Biochemist: A methionine sits on a surface loop of the chemotaxis protein CheW, right after a proline, and our starting minibinder lies against it. Here are the two chains.

CheW, the target: MSASAVMSGTFEPPLQVEEPLQYLTFLAAQEMYAVNTLSVREIIEYNQVTSVPMMPAFLRGVINLRGSVVPVVDLKARFGQGTTVLGSRTCIVILEAAKEGESQVLGVVVDSVSEVIEILDADIKPAPAFGNHIRTDFIRGMTKVRGDFVTLLQIEHVLCVDEMAGLMKV

Starting binder: QRRRWRRRQRRLRRKLKRKAKRLIRKYRGNPRLARIFREFLEEADEAPDEKIDDLVAAFRFVLFLAERQ

A model of the two together, with the target as the first chain:
Amino acid sequence: MSASAVMSGTFEPPLQVEEPLQYLTFLAAQEMYAVNTLSVREIIEYNQVTSVPMMPAFLRGVINLRGSVVPVVDLKARFGQGTTVLGSRTCIVILEAAKEGESQVLGVVVDSVSEVIEILDADIKPAPAFGNHIRTDFIRGMTKVRGDFVTLLQIEHVLCVDEMAGLMKV
Amino acid sequence: QRRRWRRRQRRLRRKLKRKAKRLIRKYRGNPRLARIFREFLEEADEAPDEKIDDLVAAFRFVLFLAERQ
């Protein structure tokens, strides 16, 4: 007399741990944007920015940050919406963007910095295919924070040194 | 001190002017770049010592872009 035990079991793989990423939110051109905090090196108060002759309007100029030359982009102008009006809350957010294995450090002028928030990838919706106020390739996605839309920027497209170099070709 | 700093600024101004003149000739086939380096040359003549470091920073950025094209 023997009894066979059939091993029965439902093998479900462990649920993957979804880790929220941290985003710095900021105001530019009266709209809320965000970038991954891993791209943020520091935030400095807006001060003098040295203009560079005959450059596109979105290049506000350069600053000398502890011996390094950092180009400063005006995000409002980059979006085709005119030059940022300087105010008491105006900041430069120093960002590092990686593109094709190359690291690029640039500053962006913003109207103000808000807060650091956590956003799950699952809560990020794709941008519409058309009708966006800014170039679609600048948009990583969109989410809502406390009922307000926040546009997540694809920073390596917004801050592209190669595009700036290309503008100087014959 | 202030005297040492002023000597440094004069040295930087001279170096910037020499380099800008060379780059105007190097990039004479690119009117936009040649014009930009001429602007730097003119600014180097006129800028106060307090602005020379800023001017050098802007110059280095343009040179960086020129070399990437």

How do they meet?

Structural biologist: The binder's second helix runs along that loop, at the target's P53 and M54. Its third helix crosses the target's V62, V69 and P71 and reaches the helix bearing V161, M164 and M168. The structures here are computed, and every effect on binding is an estimate drawn from them, with no experimental test.

Biochemist: Let's call the best design so far the template, and make each trial's substitutions on it. Trial 1 combines K51→R, A58→L and L65→W in the binder's third helix.

Structural biologist: It ranks far lower, with no reliable binding arrangement. The binder's L65 normally nestles among the target's M55, M164, A165 and M168. Tryptophan may overfill that space, but with three substitutions the cause is uncertain.

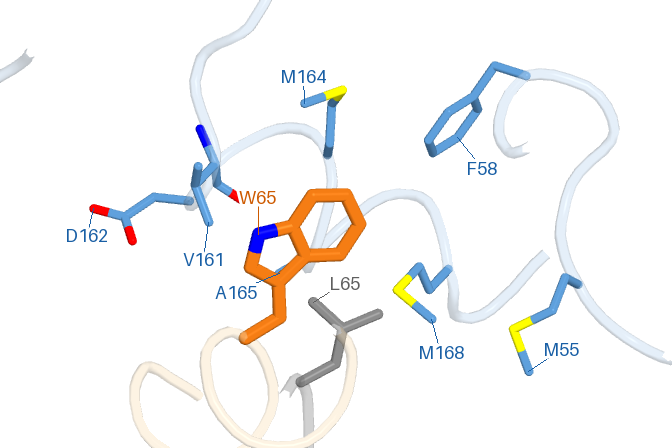
L65→W beside the target's M55, M164, A165 and M168, with the old side chain gray, the new one orange and target residues blue. Throughout, dashed lines are the polar contacts of just the one model drawn; the text goes by what most predictions agree on, which may be fewer bonds.

Biochemist: What about R32→N, in the second helix?

Structural biologist: That is predicted to bind more weakly. The arginine hydrogen bonds to the target's backbone at M54 and L167. Asparagine only grazes them, probably because it is too short.

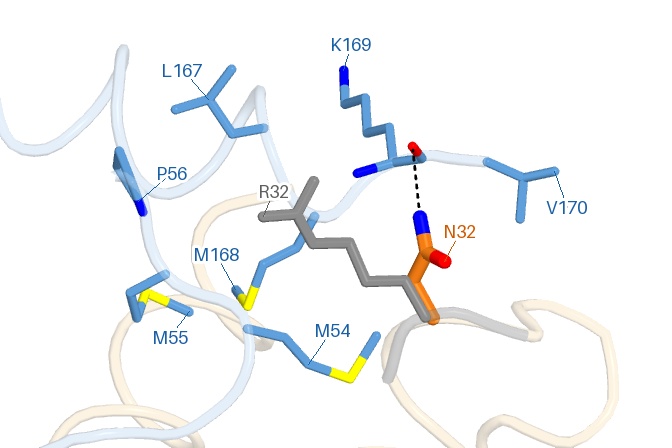
R32→N near the target's M54, L167 and M168.

Biochemist: Trial 3 has A57→G, F64→K and A66→P.

Structural biologist: The modelled interface deteriorates badly, leaving the binder's placement uncertain. Its A57 touched the target's V69, and its F64 touched V161. Glycine and proline both tend to destabilize helices, and lysine puts a charge by a hydrophobic patch, so any of them could be responsible.

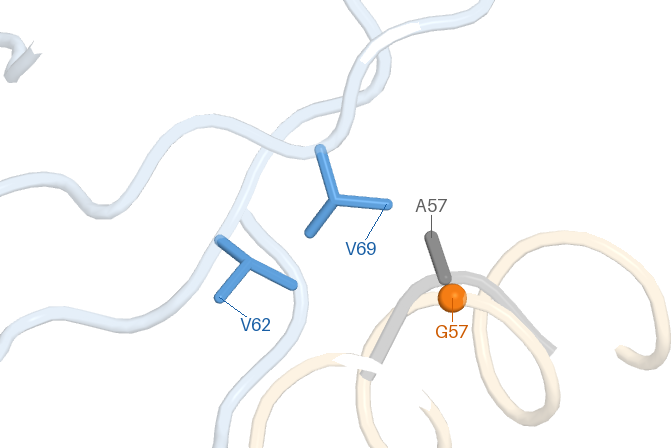
A57→G with the target's V62 and V69.

Biochemist: And R32→Y?

Structural biologist: It ranks higher and becomes the template. Like arginine, tyrosine hydrogen bonds to the target's M54 backbone. The bond to L167 goes, but the ring now rests against M54 and M168. Methionine's flexible, polarizable side chain suits aromatic faces, which likely explains the gain.

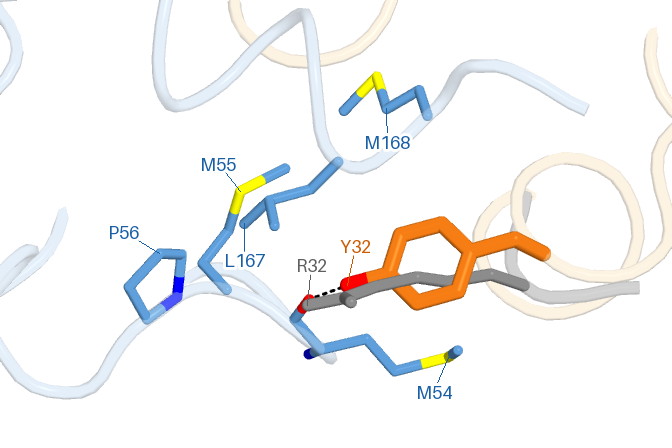
R32→Y among the target's M54, M55, L167 and M168.

Biochemist: Trial 5 pairs A58→L with F64→Y.

Structural biologist: Predicted binding is weaker. Leucine reaches the target's S51, G61 and V62, where alanine made only glancing contact, and tyrosine meets V161. But the binder's Y32 loses its packing against the target's M54, and its F40 leaves P53. The added bulk may push the second helix out of place.

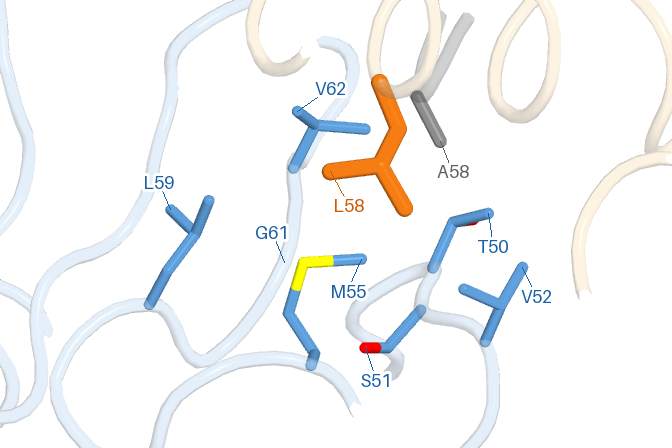
A58→L facing the target's S51, G61 and V62.

Biochemist: Next is N30→F, in the loop before the second helix, with F61→Y.

Structural biologist: The modelled interface improves, and both carry forward. The phenylalanine gives up asparagine's hydrogen bond to the target's M168 backbone and lies against K169 and V170. The binder's Y32 and L33 gain backbone hydrogen bonds to the target's V170 and M168. Its Y61 still covers the target's L59, V62 and P71, though no longer M164. A better grip on the target's tail is plausible, but neither substitution is tested alone.

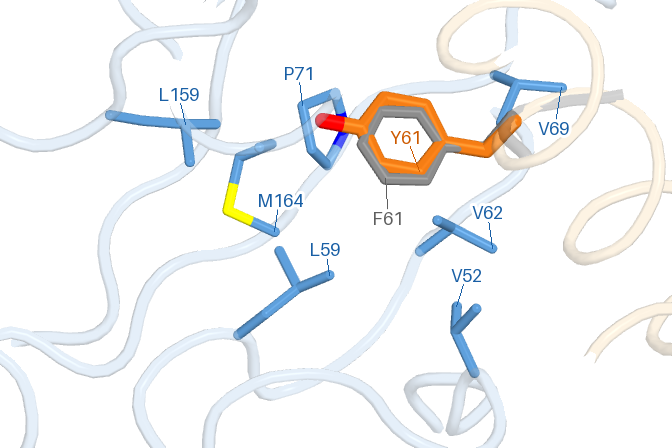
F61→Y with the target's L59, V62, P71 and M164.

Biochemist: What happens with D54→E and R68→L?

Structural biologist: The pair ranks lower. Glutamate touches the target's T50 as aspartate did. Leucine keeps arginine's contacts with the target's V161 and A165 but cannot make its salt bridges to E102 and D162. That seems the likelier cost, although several backbone hydrogen bonds to the target's tail also disappear.

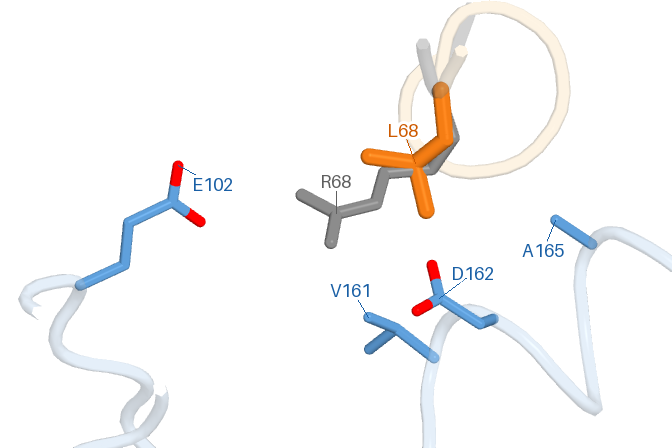
R68→L near the target's E102, V161, D162 and A165.

Biochemist: Trial 8 is A58→S alone.

Structural biologist: It is predicted to bind much more weakly, and in a different pose. Alanine lay lightly against the target's T50 to V52 and V62, whereas serine hydrogen bonds to the P53 backbone and touches M55. Perhaps the original, largely nonpolar site offers a hydroxyl no partner.

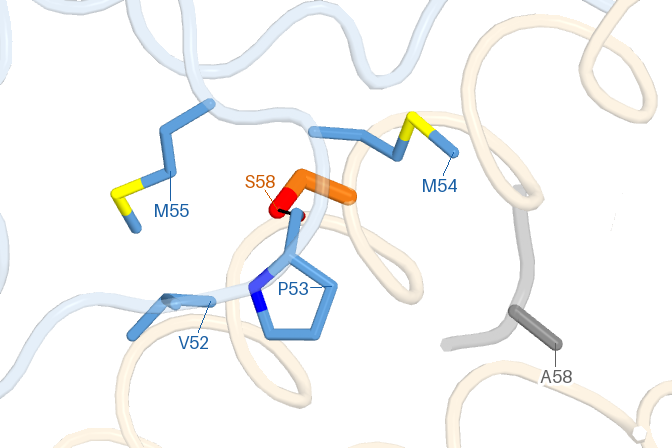
A58→S by the target's P53 and M55, with the old binder laid onto the new pose.

Biochemist: How about F40→L?

Structural biologist: It ranks far lower, and no dependable pose emerges. The binder's F40 sits against the target's P53. Aromatic rings stack well on proline, and leucine, though hydrophobic, lacks that flat face. The ring might also support the binder's own fold.

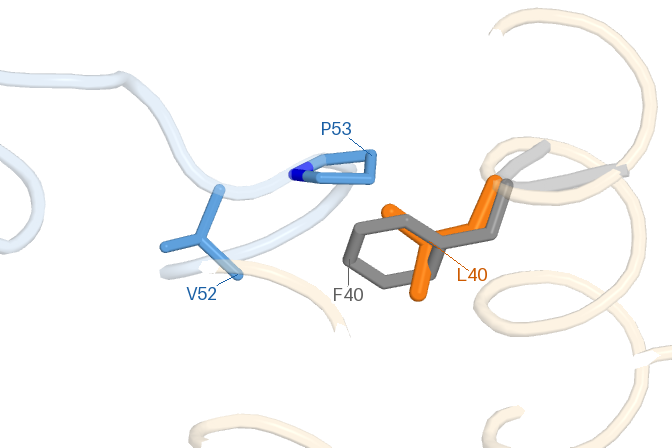
F40→L by the target's V52 and P53, overlaid on the template's pose.

Biochemist: And A34→K, in the same helix?

Structural biologist: The modelled interface deteriorates. Neither residue has lasting contact with the target. The binder's L33 loses its backbone bond to the target's M168 while other contacts form, so the contacts offer no clear explanation.

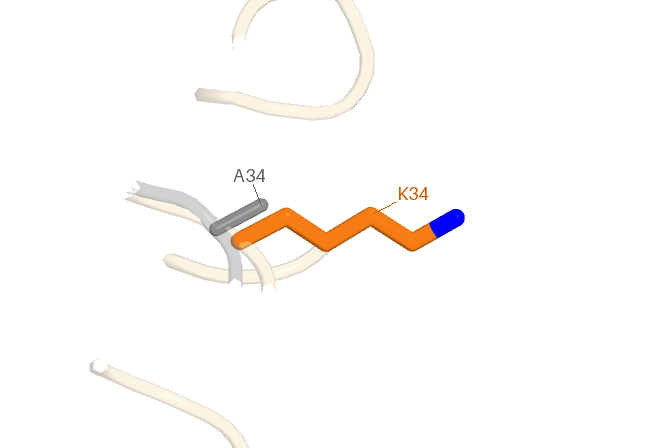
A34→K, with no target residue close enough to draw.

Biochemist: Trial 11 brings I36→V, A57→L and Q69→I.

Structural biologist: This is predicted to bind more tightly and is the new template. Leucine spreads over the target's V62, I63, N64 and V69, a surface alanine only skimmed. Isoleucine meets the target's M168 and K169, where glutamine had no stable contact. Valine keeps the target's M54 but releases M168. Wider hydrophobic coverage probably outweighs some lost backbone bonds, though the credit belongs to the set.

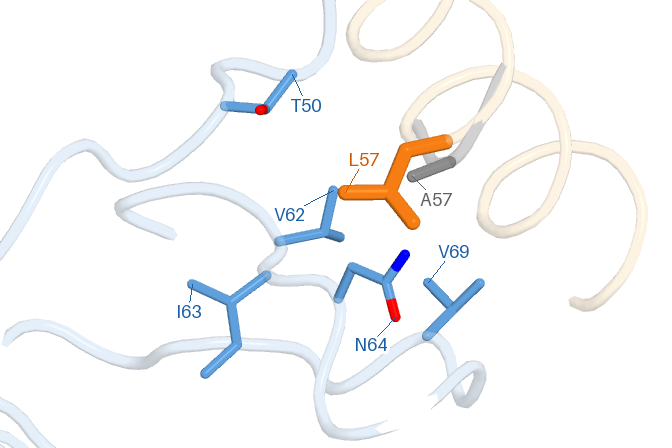
A57→L against the target's V62, I63, N64 and V69.

Biochemist: What does F30→L do?

Structural biologist: It ranks about the same, so the template stays. Both side chains lean on the target's K169, which suggests that this contact does not need a ring.

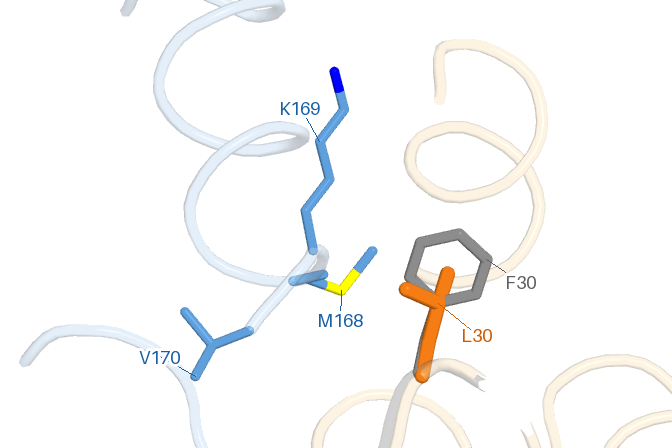
F30→L beside the target's M168, K169 and V170.

Biochemist: Now Y32→I, L33→V and E39→F together.

Structural biologist: Predicted binding is far weaker, with no trustworthy placement. The binder's Y32 and L33 both contacted the target's M168, and its E39 lay along P53 and M54. The shorter, beta-branched replacements at 32 and 33 may cover the methionines poorly and strain the helix, but the phenylalanine could contribute too.

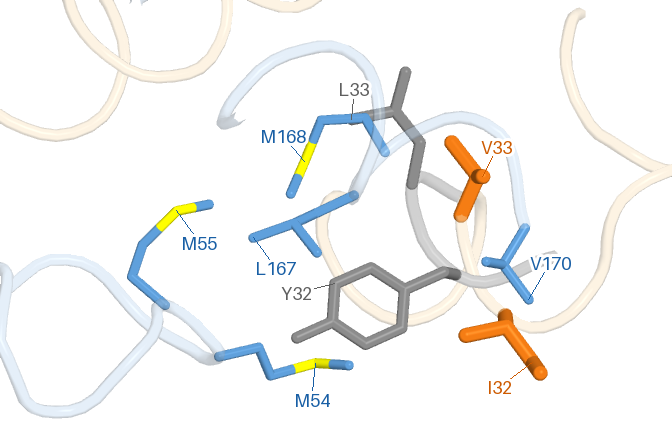
Y32→I and L33→V near the target's M54, M168 and V170, overlaid on the template's pose.

Biochemist: Trial 14 is P31→F, V36→K and I69→M.

Structural biologist: It ranks much lower. Phenylalanine, like proline, just brushes the target's V170, and methionine keeps isoleucine's contacts with M168 and K169. Lysine retains the target's M54, adding a hydrogen bond to its backbone and contact with M168. Those contacts don't explain the drop. Burying a charge between methionines, or losing the proline at the start of the helix, might.

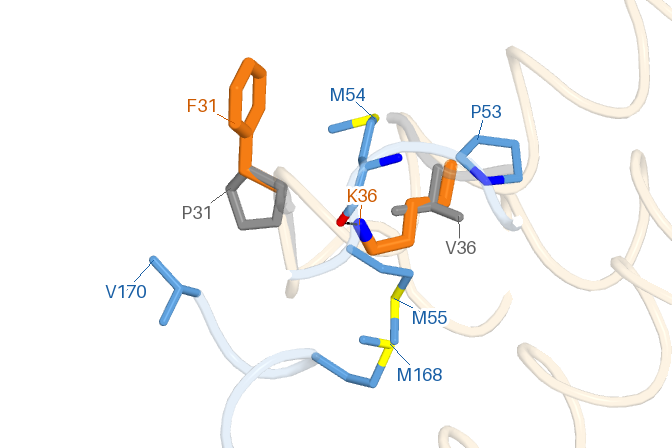
V36→K and P31→F with the target's M54, M168 and V170.

Biochemist: What about L57→K with A58→W?

Structural biologist: The modelled interface deteriorates sharply, and the binder finds no convincing position. Lysine puts a charge where leucine covered the target's V62 and V69, and tryptophan needs far more room than alanine took beside V52. Either could be enough.

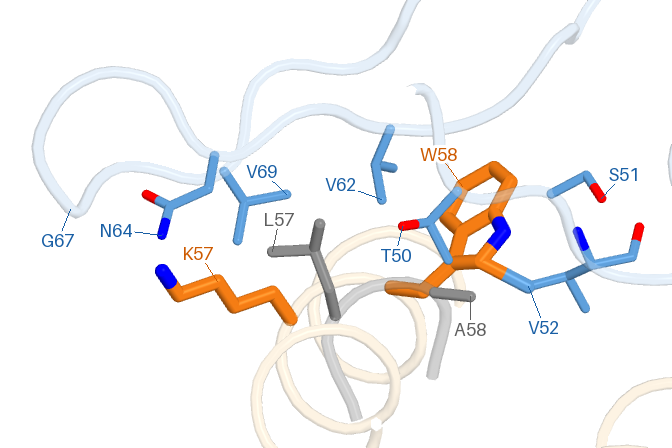
A58→W and L57→K near the target's V52, V62 and V69.

Biochemist: Then R35→K, F64→Y and L65→I?

Structural biologist: Predicted binding is essentially unchanged, and we keep the template. Lysine still meets the target's M54, and tyrosine V161. Isoleucine keeps the target's M164 and trades M55 for A165. Since F64→Y is tolerated here, A58→L looks the likelier problem in trial 5, though the templates differ.

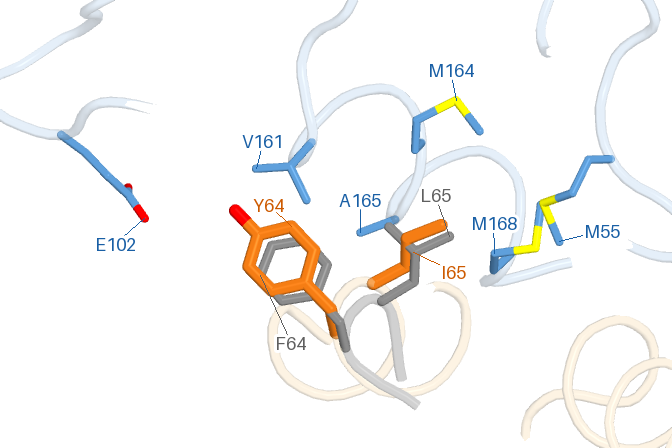
L65→I and F64→Y with the target's M55, V161, M164 and A165.

Biochemist: Trial 17 combines F30→W, E39→V and L65→F.

Structural biologist: That ranks lower. Tryptophan keeps the contact with the target's K169, while valine holds P53 but loses M54. Phenylalanine leaves the target's M55 and lies along V161, M164, A165 and M168. Thinner coverage of the methionine loop may be the cost, but no substitution is isolated.

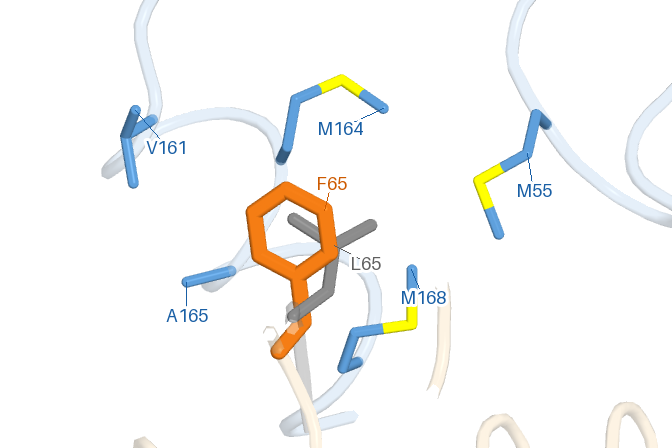
L65→F among the target's M55, V161, M164, A165 and M168.

Biochemist: And Y32→F, which removes only the hydroxyl?

Structural biologist: The modelled interface holds roughly steady, and the template stands. The hydrogen bond to the target's M54 backbone goes, while the ring stays against M54, M168 and V170. So the ring appears to matter more than that bond.

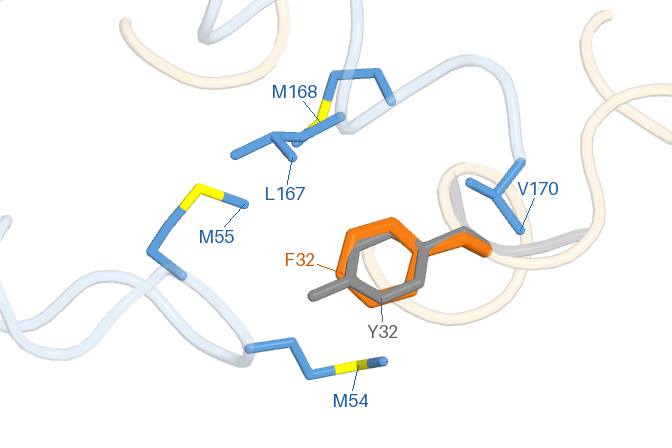
Y32→F with the target's M54, M168 and V170.

Biochemist: What about reversing a charge with D54→R?

Structural biologist: It ranks about level with the template and is not adopted. Arginine keeps aspartate's contact with the target's T50 and adds a hydrogen bond to Q48. The charge here seems to matter little.

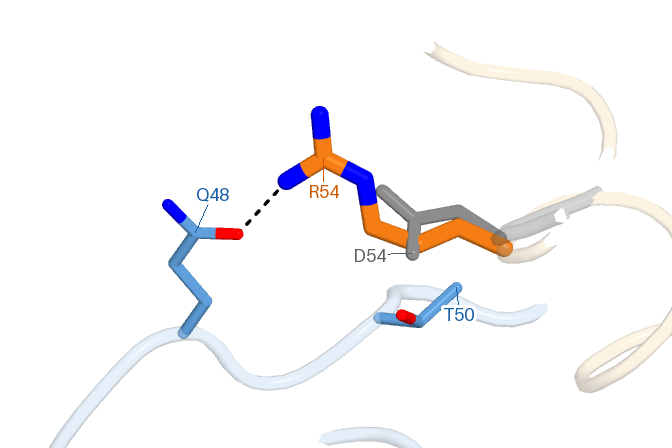
D54→R beside the target's Q48 and T50.

Biochemist: Which design is best overall?

Structural biologist: The one from trial 11, carrying N30→F, R32→Y, I36→V, A57→L, F61→Y and Q69→I. It ranks far higher than the start, and its interface is predicted with confidence.

Final binder: QRRRWRRRQRRLRRKLKRKAKRLIRKYRGFPYLARVFREFLEEADEAPDEKIDDLVLAFRYVLFLAERI

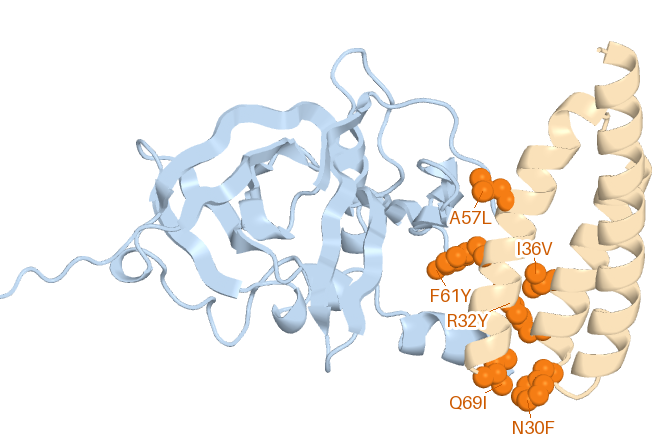
The final complex, with the target pale blue, the binder pale orange and side chains that differ from the start as orange spheres.

Biochemist: So what does CheW want from a binder?

Structural biologist: The predictions favor hydrophobic coverage of its methionines and the neighboring strands. The clearest preferences are an aromatic ring at binder position 32, between the target's M54 and M168, phenylalanine at 40 against P53, and alanine at 58 beside V52.

Evidence from combined substitutions supports leucine at binder position 57 and an aromatic at 61, over the target's V62 and V69, and arginine at 68, paired with E102. It also points to medium-sized aliphatic side chains at 33, 36, 65 and 69 against the target's methionines. Binder position 30 accepts phenylalanine or leucine, and 54 either charge.

They argue against a short polar residue at binder position 32 and a hydroxyl at 58. More tentatively, avoid bulk at 58, large rings at 65, lysine on the hydrophobic patches, and glycine or proline within the third helix. An extra hydrogen bond alone is no assurance of tighter predicted binding.